The target was a DUF551 domain-containing protein from Aeromicrobium, possibly a single domain of it.

Target sequence: MTPPPRIRPQHVWVNLSTVQHAPAVYPGVLVEWRPVVKGWEALCTWASPDGVVHTGWLPAARLKPASG

Starting minibinder: SEAEEEAAVERFLTKFLKEFFKIYALARYLKARNGGGYDEEDAEEIIRRLRRLMRDIRREIRRVRSRRVKRILRNVLEVIERYLRDYIREAFQ

Folding the sequences together gives this model.
């Protein structure tokens, strides 16, 4: 059984780094979870450089709580 | 419809969280400019902007009909409320 993550809606760091070389970690907000075949995805909105804002579903592995 | 609901979710998330990220970035800039501490006037401005944003979100929650859109907006509000509470605690002890 795969329960939803205990991470409630919160400010997170979104890691979009790839196999290439530059780290790509952005501020984001997690607002909702959904089940997928191998775990959970979160609906997030995050800000990339230059202030561009993106909304999408991201795997839990790309997210870290941003303690404040 | 479901497609219209998802478009609305994306639109509201982008709109409100873009403003939150601007306030967040300003707060971090002001703290860094003040050597890691909090200037009282700067902190009051950040609080005013966060409260205005929260008021705008609450207004939208009252307007929307979709239970899912309301839930998502309440989740956004919860994030901002927590950030505001923590910010006040750090800035004013």
């Amino acid at each position: 059984m795969t329960p939803p993550p205990r991470i409630r809606p919160q400010h997170v760091w979104v890691n979009l780094s790839t196999v290439q070389h530059a780290p790509a970690v952005y501020p984001g907000v997690l607002v909702e979870w959904r089940p997928v075949v191998k775990g959970w995805e979160a609906l997030c909105t995050w800000a990339s450089p230059d202030g561009v804002v993106h909304t999408g579903w991201l795997p839990a592995a790309r997210l870290k709580p941003a303690s404040g | 419809s479901e497609a219209e609901e998802e478009a609305a979710v994306e639109r509201f998330l982008t709109k409100f969280l873009k403003e939150f990220f601007k306030i967040y970035a300003l707060a971090r800039y002001l703290k860094a400019r003040n050597g890691g501490g909090y200037d009282e006037e700067d902190a009051e401005e950040i609080i005013r902007r966060l409260r205005r944003l929260m008021r705008d979100i609450r207004r939208e929650i009252r307007r929307v009909r979709s239970r899912r859109v309301k839930r998502i907006l309440r989740n956004v509000l919860e994030v901002i409320e927590r950030y505001l509470r923590d910010y006040i605690r750090e800035a004013f002890q």

All structures and binding effects described here are computed predictions, not measurements.

Trial 1 introduced I72L and E78M into helix 3 of the starting binder, the initial parent, and the pair was predicted to be tolerated. Leucine, an isomer of isoleucine, lay against the same target residues, V31 and E32. Methionine rested on the target's P9, which the glutamate had only grazed, while the binder's R82 lost its hydrogen bond to the P9 backbone. The small gain and loss may have offset each other. With no clear improvement, the parent was kept.

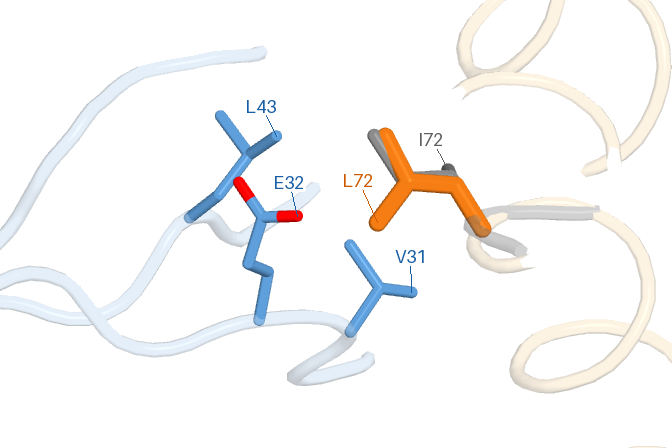
I72L beside target V31, E32 and L43, with the old side chain in gray, the new one in orange and the target's residues in blue. In every panel, a dashed line is a polar contact in that particular model; the text goes by what most predictions agree on, which may be fewer bonds.

Trial 2 combined T14E in helix 1 with R82W in helix 3, a change predicted to be advantageous. Threonine 14 had hydrogen-bonded to the target's T55. The longer glutamate kept that bond, reached the T55 backbone as well and lay against V53 and T55, although the binder's L13 lost touch with T55. At position 82, an arginine close to the target's like-charged R8 gave way to a tryptophan resting against it. Better hydrogen bonding and relief of repulsion could each have helped. This design became the parent.

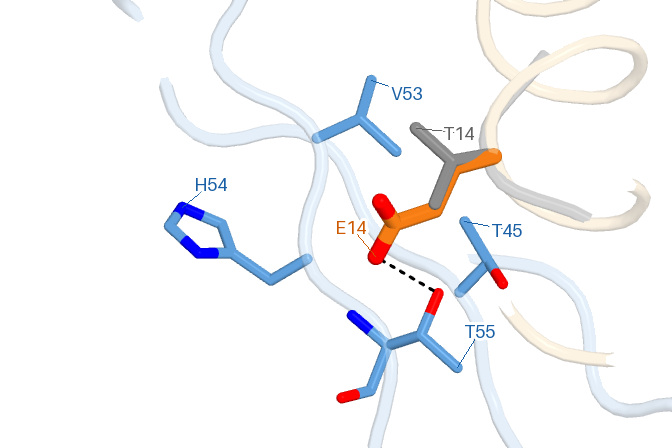
T14E with target T45, V53, H54 and T55.

In trial 3, the helix 1 mutations L13I and F21Y were predicted to be severely damaging, and the binder could no longer be placed reliably. In the parent, L13 touched the target's V31 and L43, while F21 covered a patch formed by P27, G28, V29, T45, W46 and A47. Both mutations look conservative, but isoleucine branches closer to the backbone, and tyrosine adds a hydroxyl that needs room and a polar partner. Either could have upset a close fit.

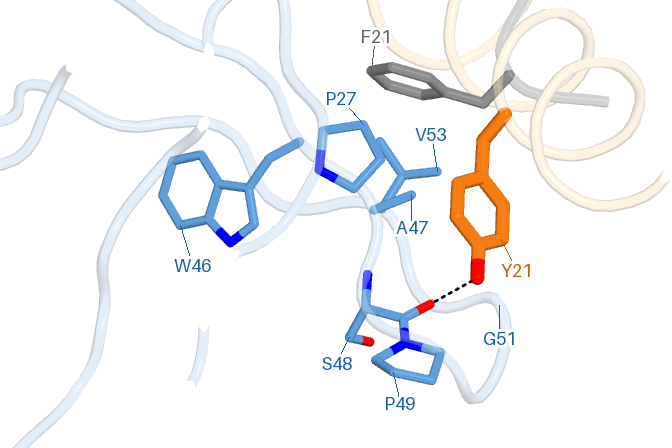
F21Y among target P27, W46, A47, S48, P49, G51 and V53.

Trial 4 paired S66N, in a binder loop, with I72V and was predicted to be advantageous. Neither serine nor asparagine at position 66 made lasting contact with the target. The smaller valine at 72 stayed on the target's V31 but no longer reached E32, and the binder's N75 lost its side-chain packing against V31. These contacts did not explain the gain. Both mutations were carried forward in the new parent.

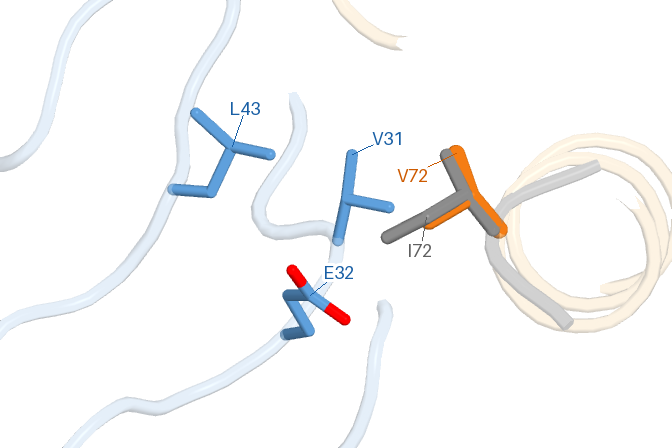
I72V next to target V31, E32 and L43.

For trial 5, L17Y was made together with V72I. The prediction was severely damaging, with no dependable bound structure. The binder's L17 had sat against the target's V29 and T45, in the middle of the helix 1 contact face. Isoleucine at 72 had been compatible with the interface in earlier designs, so suspicion fell mainly on the tyrosine, whose large ring may not have fitted the space a leucine filled.

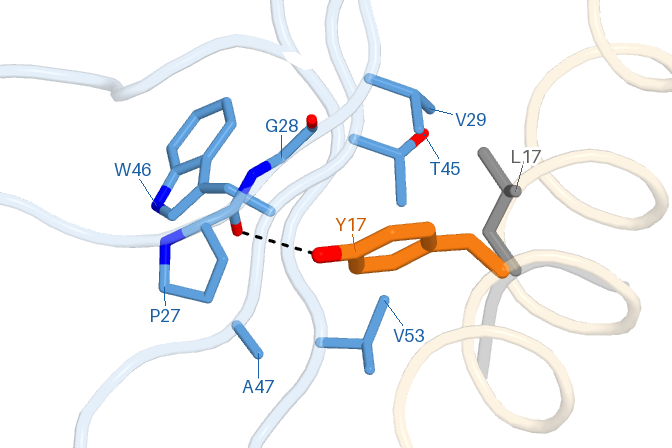
L17Y with target P27, G28, V29, T45, W46, A47 and V53.

The mutations of trial 6, E14D and D86N, were predicted to be tolerated. Aspartate, one methylene shorter than glutamate, still hydrogen-bonded to the target's T55 but gave up the backbone bond and the packing against V53 and T55. Position 86, in helix 3, only brushed the target's G68 before and after, and the binder's N75 regained contact with V31. A simple hydrogen bond to T55 may thus have been enough at position 14. The parent was unchanged.

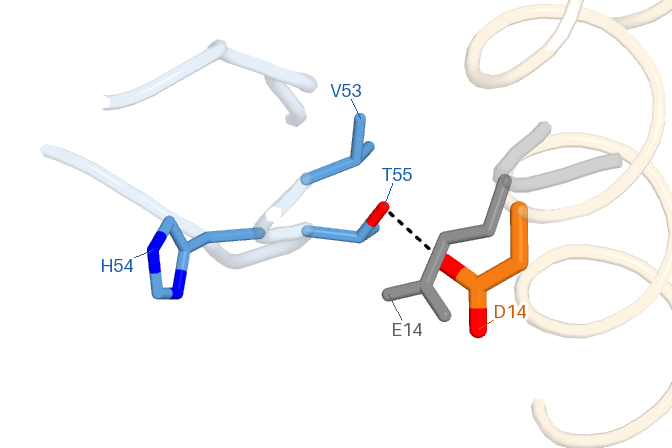
E14D near target V53, H54 and T55.

Trial 7 placed V9I and L13E in helix 1 and was predicted to be severely damaging; no trustworthy binding mode emerged. The binder's V9 had made only glancing contact with the target's L43, whereas L13 had rested on both V31 and L43. Burying a carboxylate against such hydrocarbon side chains costs hydration and offers no compensating charge, which made L13E the likelier cause.

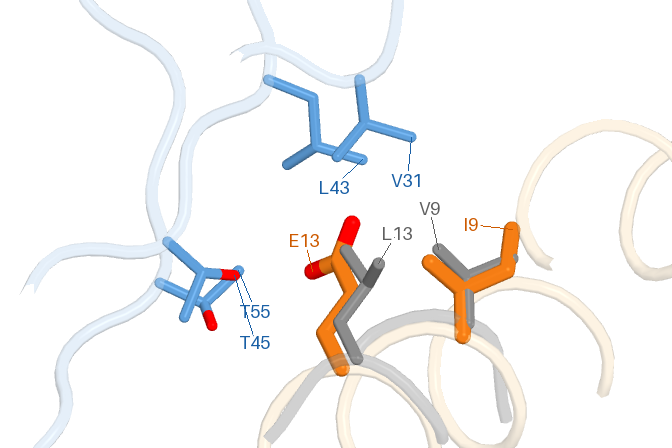
L13E and V9I, laid onto the earlier design's pose, with target V31, L43, T45 and T55.

In trial 8, L17Q and F21L were also predicted to be severely damaging, leaving the binder's position uncertain. The original side chains lay one helical turn apart and shared the target's V29 and T45. Glutamine brought a polar amide to this largely nonpolar surface, and leucine lacked the broad, flat face of phenylalanine. Either mutation might have been enough to weaken the hydrophobic center of the interface.

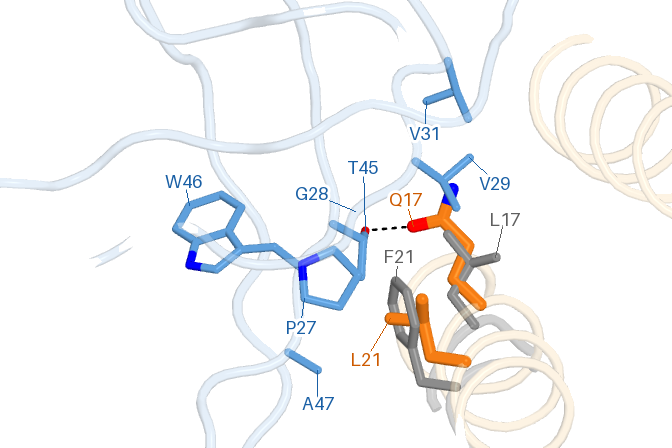
F21L and L17Q over target P27, G28, V29, V31, T45, W46 and A47.

Trial 9 joined F21L to R68Q in helix 3. This combination was predicted to be severely damaging and gave no credible complex. Besides removing the aromatic ring from the target patch around V29 and W46, it took away the charge with which the binder's R68 formed a salt bridge to the target's E32. F21L had now featured in two heavy losses, though each time with another plausible cause beside it.

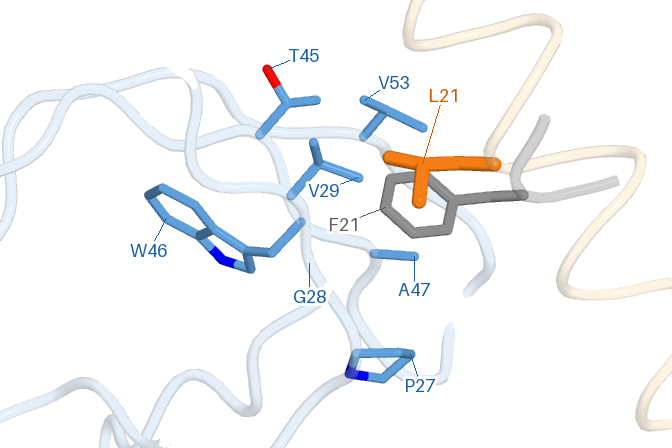
F21L against target P27, G28, V29, T45, W46, A47 and V53.

Trial 10 altered helix 3 with R71Y and N75K, and the effect was predicted to be severely damaging. Tyrosine made no lasting target contact where R71 had formed a salt bridge with E32. Lysine still touched the target's P9 but lacked the asparagine's hydrogen bond to the V31 backbone. A hydrogen bond in the parent between the binder's E6 and the target's W57 also disappeared. The loss of these polar anchors probably accounted for the decline.

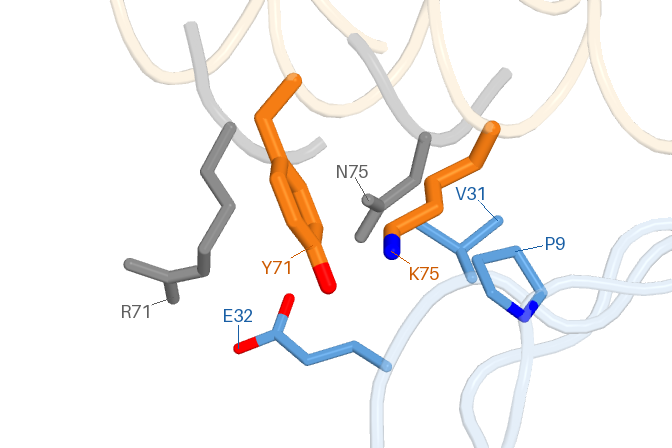
N75K and R71Y with target P9, V31 and E32.

E14A and R71Q, the mutations of trial 11, were predicted to be damaging, though less drastically. Alanine could not hydrogen-bond to the target's T55 and only skimmed V53, while the neutral glutamine lost the salt bridge to E32 and found no other partner. The binder's N75 picked up contact with V31, apparently too little to make up for weakening both helices' polar interactions.

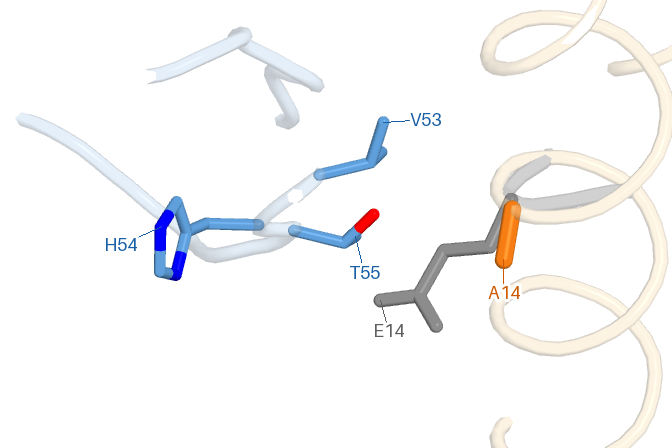
E14A beside target V53, H54 and T55.

Trial 12 put aromatic rings into helix 3 through R68Y and N75F. They were predicted to be severely damaging, and the bound arrangement became unreliable. Tyrosine could not reproduce the arginine's salt bridge with the target's E32. Phenylalanine had no polar group to offer the V31 backbone, and it may also have been too bulky next to P9. Extra hydrophobic surface seemed a poor substitute for specific polar pairing here.

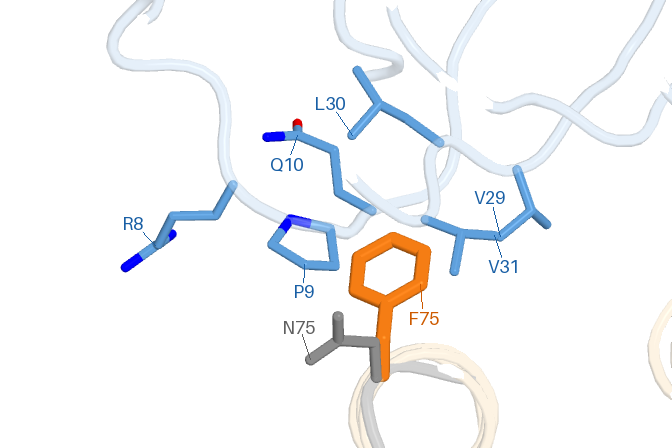
N75F, laid onto the earlier design's pose, with target R8, P9, Q10, V29, L30 and V31.

In trial 13, F21L was accompanied by V79F in helix 3, a pair predicted to be severely damaging. Again the binder found no well-defined position. Its compact V79 had fitted against the target's P9, Q10 and V29, where a phenyl ring could have pushed the helix away. Adding a ring at 79 did not make up for removing one at 21, although the separate cost of each mutation remained unknown.

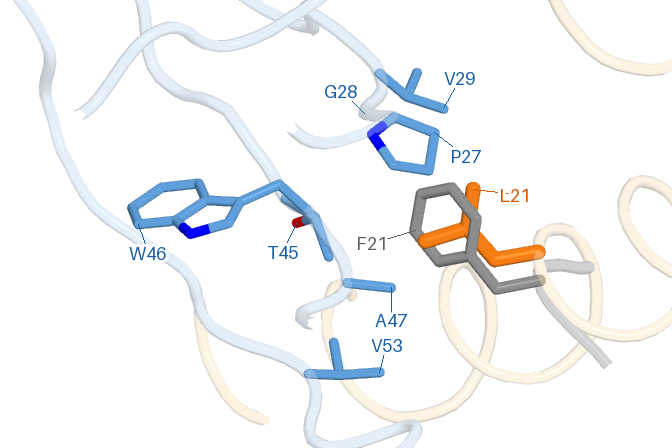
F21L with target P27, G28, V29, T45, W46, A47 and V53.

Trial 14 combined Y24R in helix 1 with D86E and was predicted to be severely damaging. In the parent, Y24 lay against the target's H11 and P27. Arginine hydrogen-bonded to H11 instead, and the binder's F21 lost contact with P27, while N75 gained contact with V31. Glutamate 86 gave up only a marginal touch on the target's G68. The long, positively charged arginine may have disturbed the packing around F21, so a new hydrogen bond did not guarantee a gain.

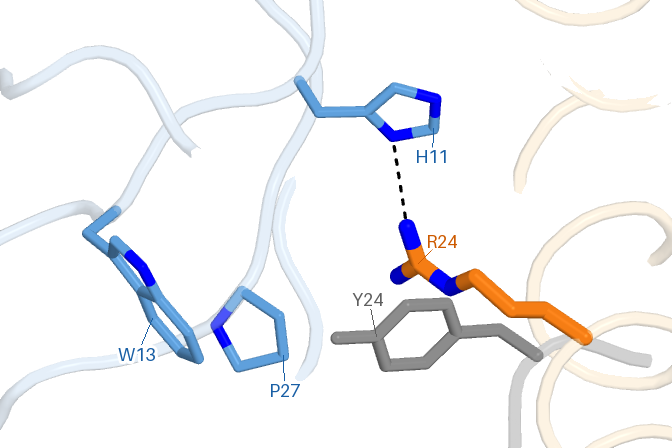
Y24R near target H11, W13 and P27.

Trial 15 made N75K and Y83T in helix 3, with an outcome predicted to be damaging. Lysine lay along the target's P9 and V31 but again failed to hydrogen-bond to the V31 backbone, and the binder's Y24 slipped off P27. Position 83 had no persistent target contact with either side chain. The missing backbone bond was the most direct explanation, although an indirect effect of Y83T could not be excluded.

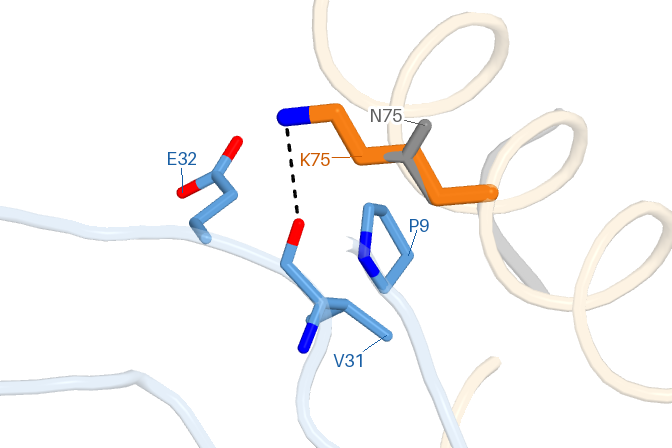
N75K beside target P9, V31 and E32.

For trial 16, the side chains at two positions were shortened by E14D and V72A. This was predicted to be severely damaging, and no convincing complex resulted. Aspartate 14 had been tolerated in trial 6, which pointed toward the alanine. Isoleucine, leucine and valine at binder position 72 had all reached the target's V31, and a lone methyl group was probably too small to do so.

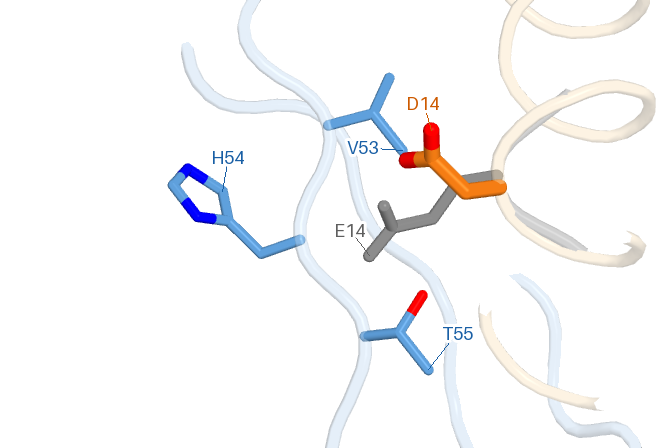
E14D, laid onto the earlier design's pose, with target V53, H54 and T55.

Trial 17 brought E14Y and L17I into helix 1, and they were predicted to be severely damaging. Tyrosine leaned on the target's V53 but made no hydrogen bond to T55, while isoleucine kept the leucine's contacts with V29 and T45. Elsewhere, the binder's N75 gained contact with V31, but its E6, Y24 and R71 lost their interactions with W57, P27 and E32, respectively. Such scattered losses suggested that the whole binder had shifted.

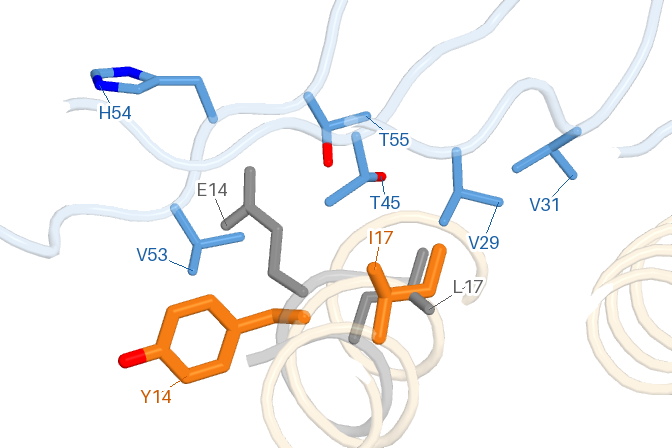
L17I and E14Y with target V29, V31, T45, V53, H54 and T55.

In trial 18, E14K and R68Y were predicted to be severely damaging. Lysine only grazed the target's V53 and T55, and tyrosine traded the E32 salt bridge for faint contact with E32, L43 and W57. The binder's E6 also lost its bond to W57. New interactions, between binder F21 and target V53 and between binder N75 and target E32, apparently could not replace the polar pairings that were lost.

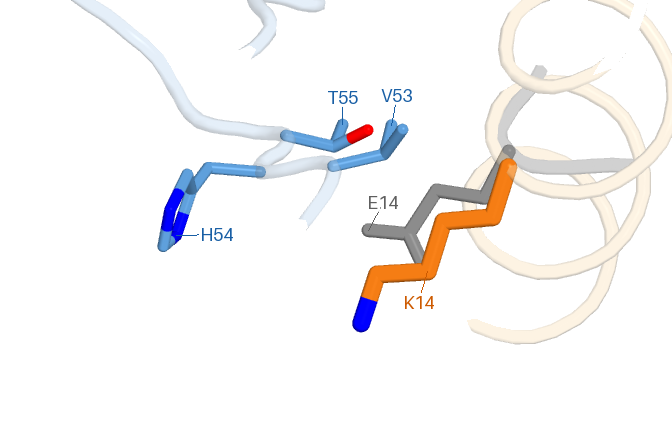
E14K next to target V53, H54 and T55.

Trial 19 introduced E14N and Y24D, which were predicted to be advantageous. The neutral asparagine kept a hydrogen bond to the target's T55 and contact with V53, though not the backbone bond. Aspartate 24 left P27 and scarcely reached H11, yet the binder's V79 and Y83 now met H11, and F21 extended to V53. Removing the bulky tyrosine may have let the helices settle closer, but the two mutations were not tested separately. This design replaced the parent.

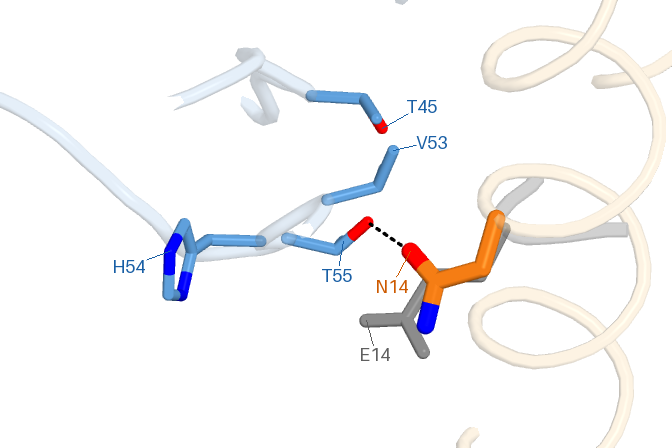
E14N with target T45, V53, H54 and T55.

The design from trial 19 was the best overall. It differed from the start by T14N, Y24D, S66N, I72V and R82W, had a confidently modelled interface and was predicted to be a large improvement.

Final sequence: SEAEEEAAVERFLNKFLKEFFKIDALARYLKARNGGGYDEEDAEEIIRRLRRLMRDIRREIRRVRNRRVKRVLRNVLEVIEWYLRDYIREAFQ

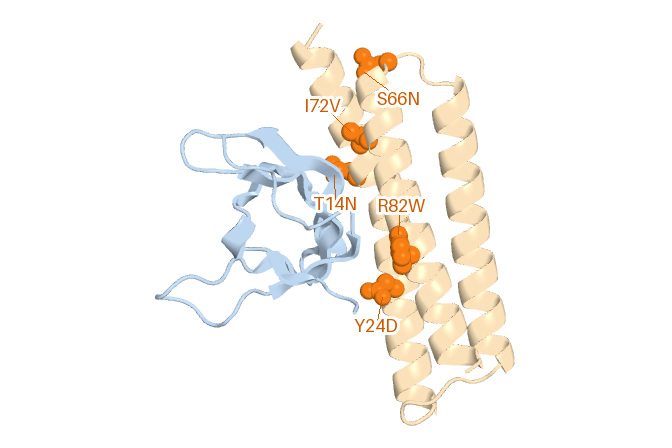
The whole final complex, with the target in pale blue, the binder in pale orange and the side chains that differ from the start as orange spheres.

Taken together, and allowing that mutations always came in pairs, the predictions favored a closely fitted hydrophobic center on the target's strands. In binder helix 1, this meant leucine at 13 against V31 and L43, leucine at 17 against V29 and T45, and phenylalanine at 21 over the patch that includes P27, V29 and W46, with the unvaried F20 alongside. In helix 3, it meant valine at 79 against P9 and V29, and a branched aliphatic side chain at 72 against V31, with valine in the best design.

Around that center, the predictions favored specific polar partners: arginines at 68 and 71 for the target's E32, asparagine at 75 for the V31 backbone, and asparagine, glutamate or aspartate at 14 to hydrogen-bond with T55. The best design also had tryptophan at 82 against the target's R8 and a short aspartate at 24, with V79 and Y83 reaching H11. The changes to avoid were those that altered the shape or polarity of positions 13, 17 and 21, enlarged 79, cut 72 down to alanine, put arginine at 24, or gave up the polar interactions with the target's E32, T55 and V31 backbone.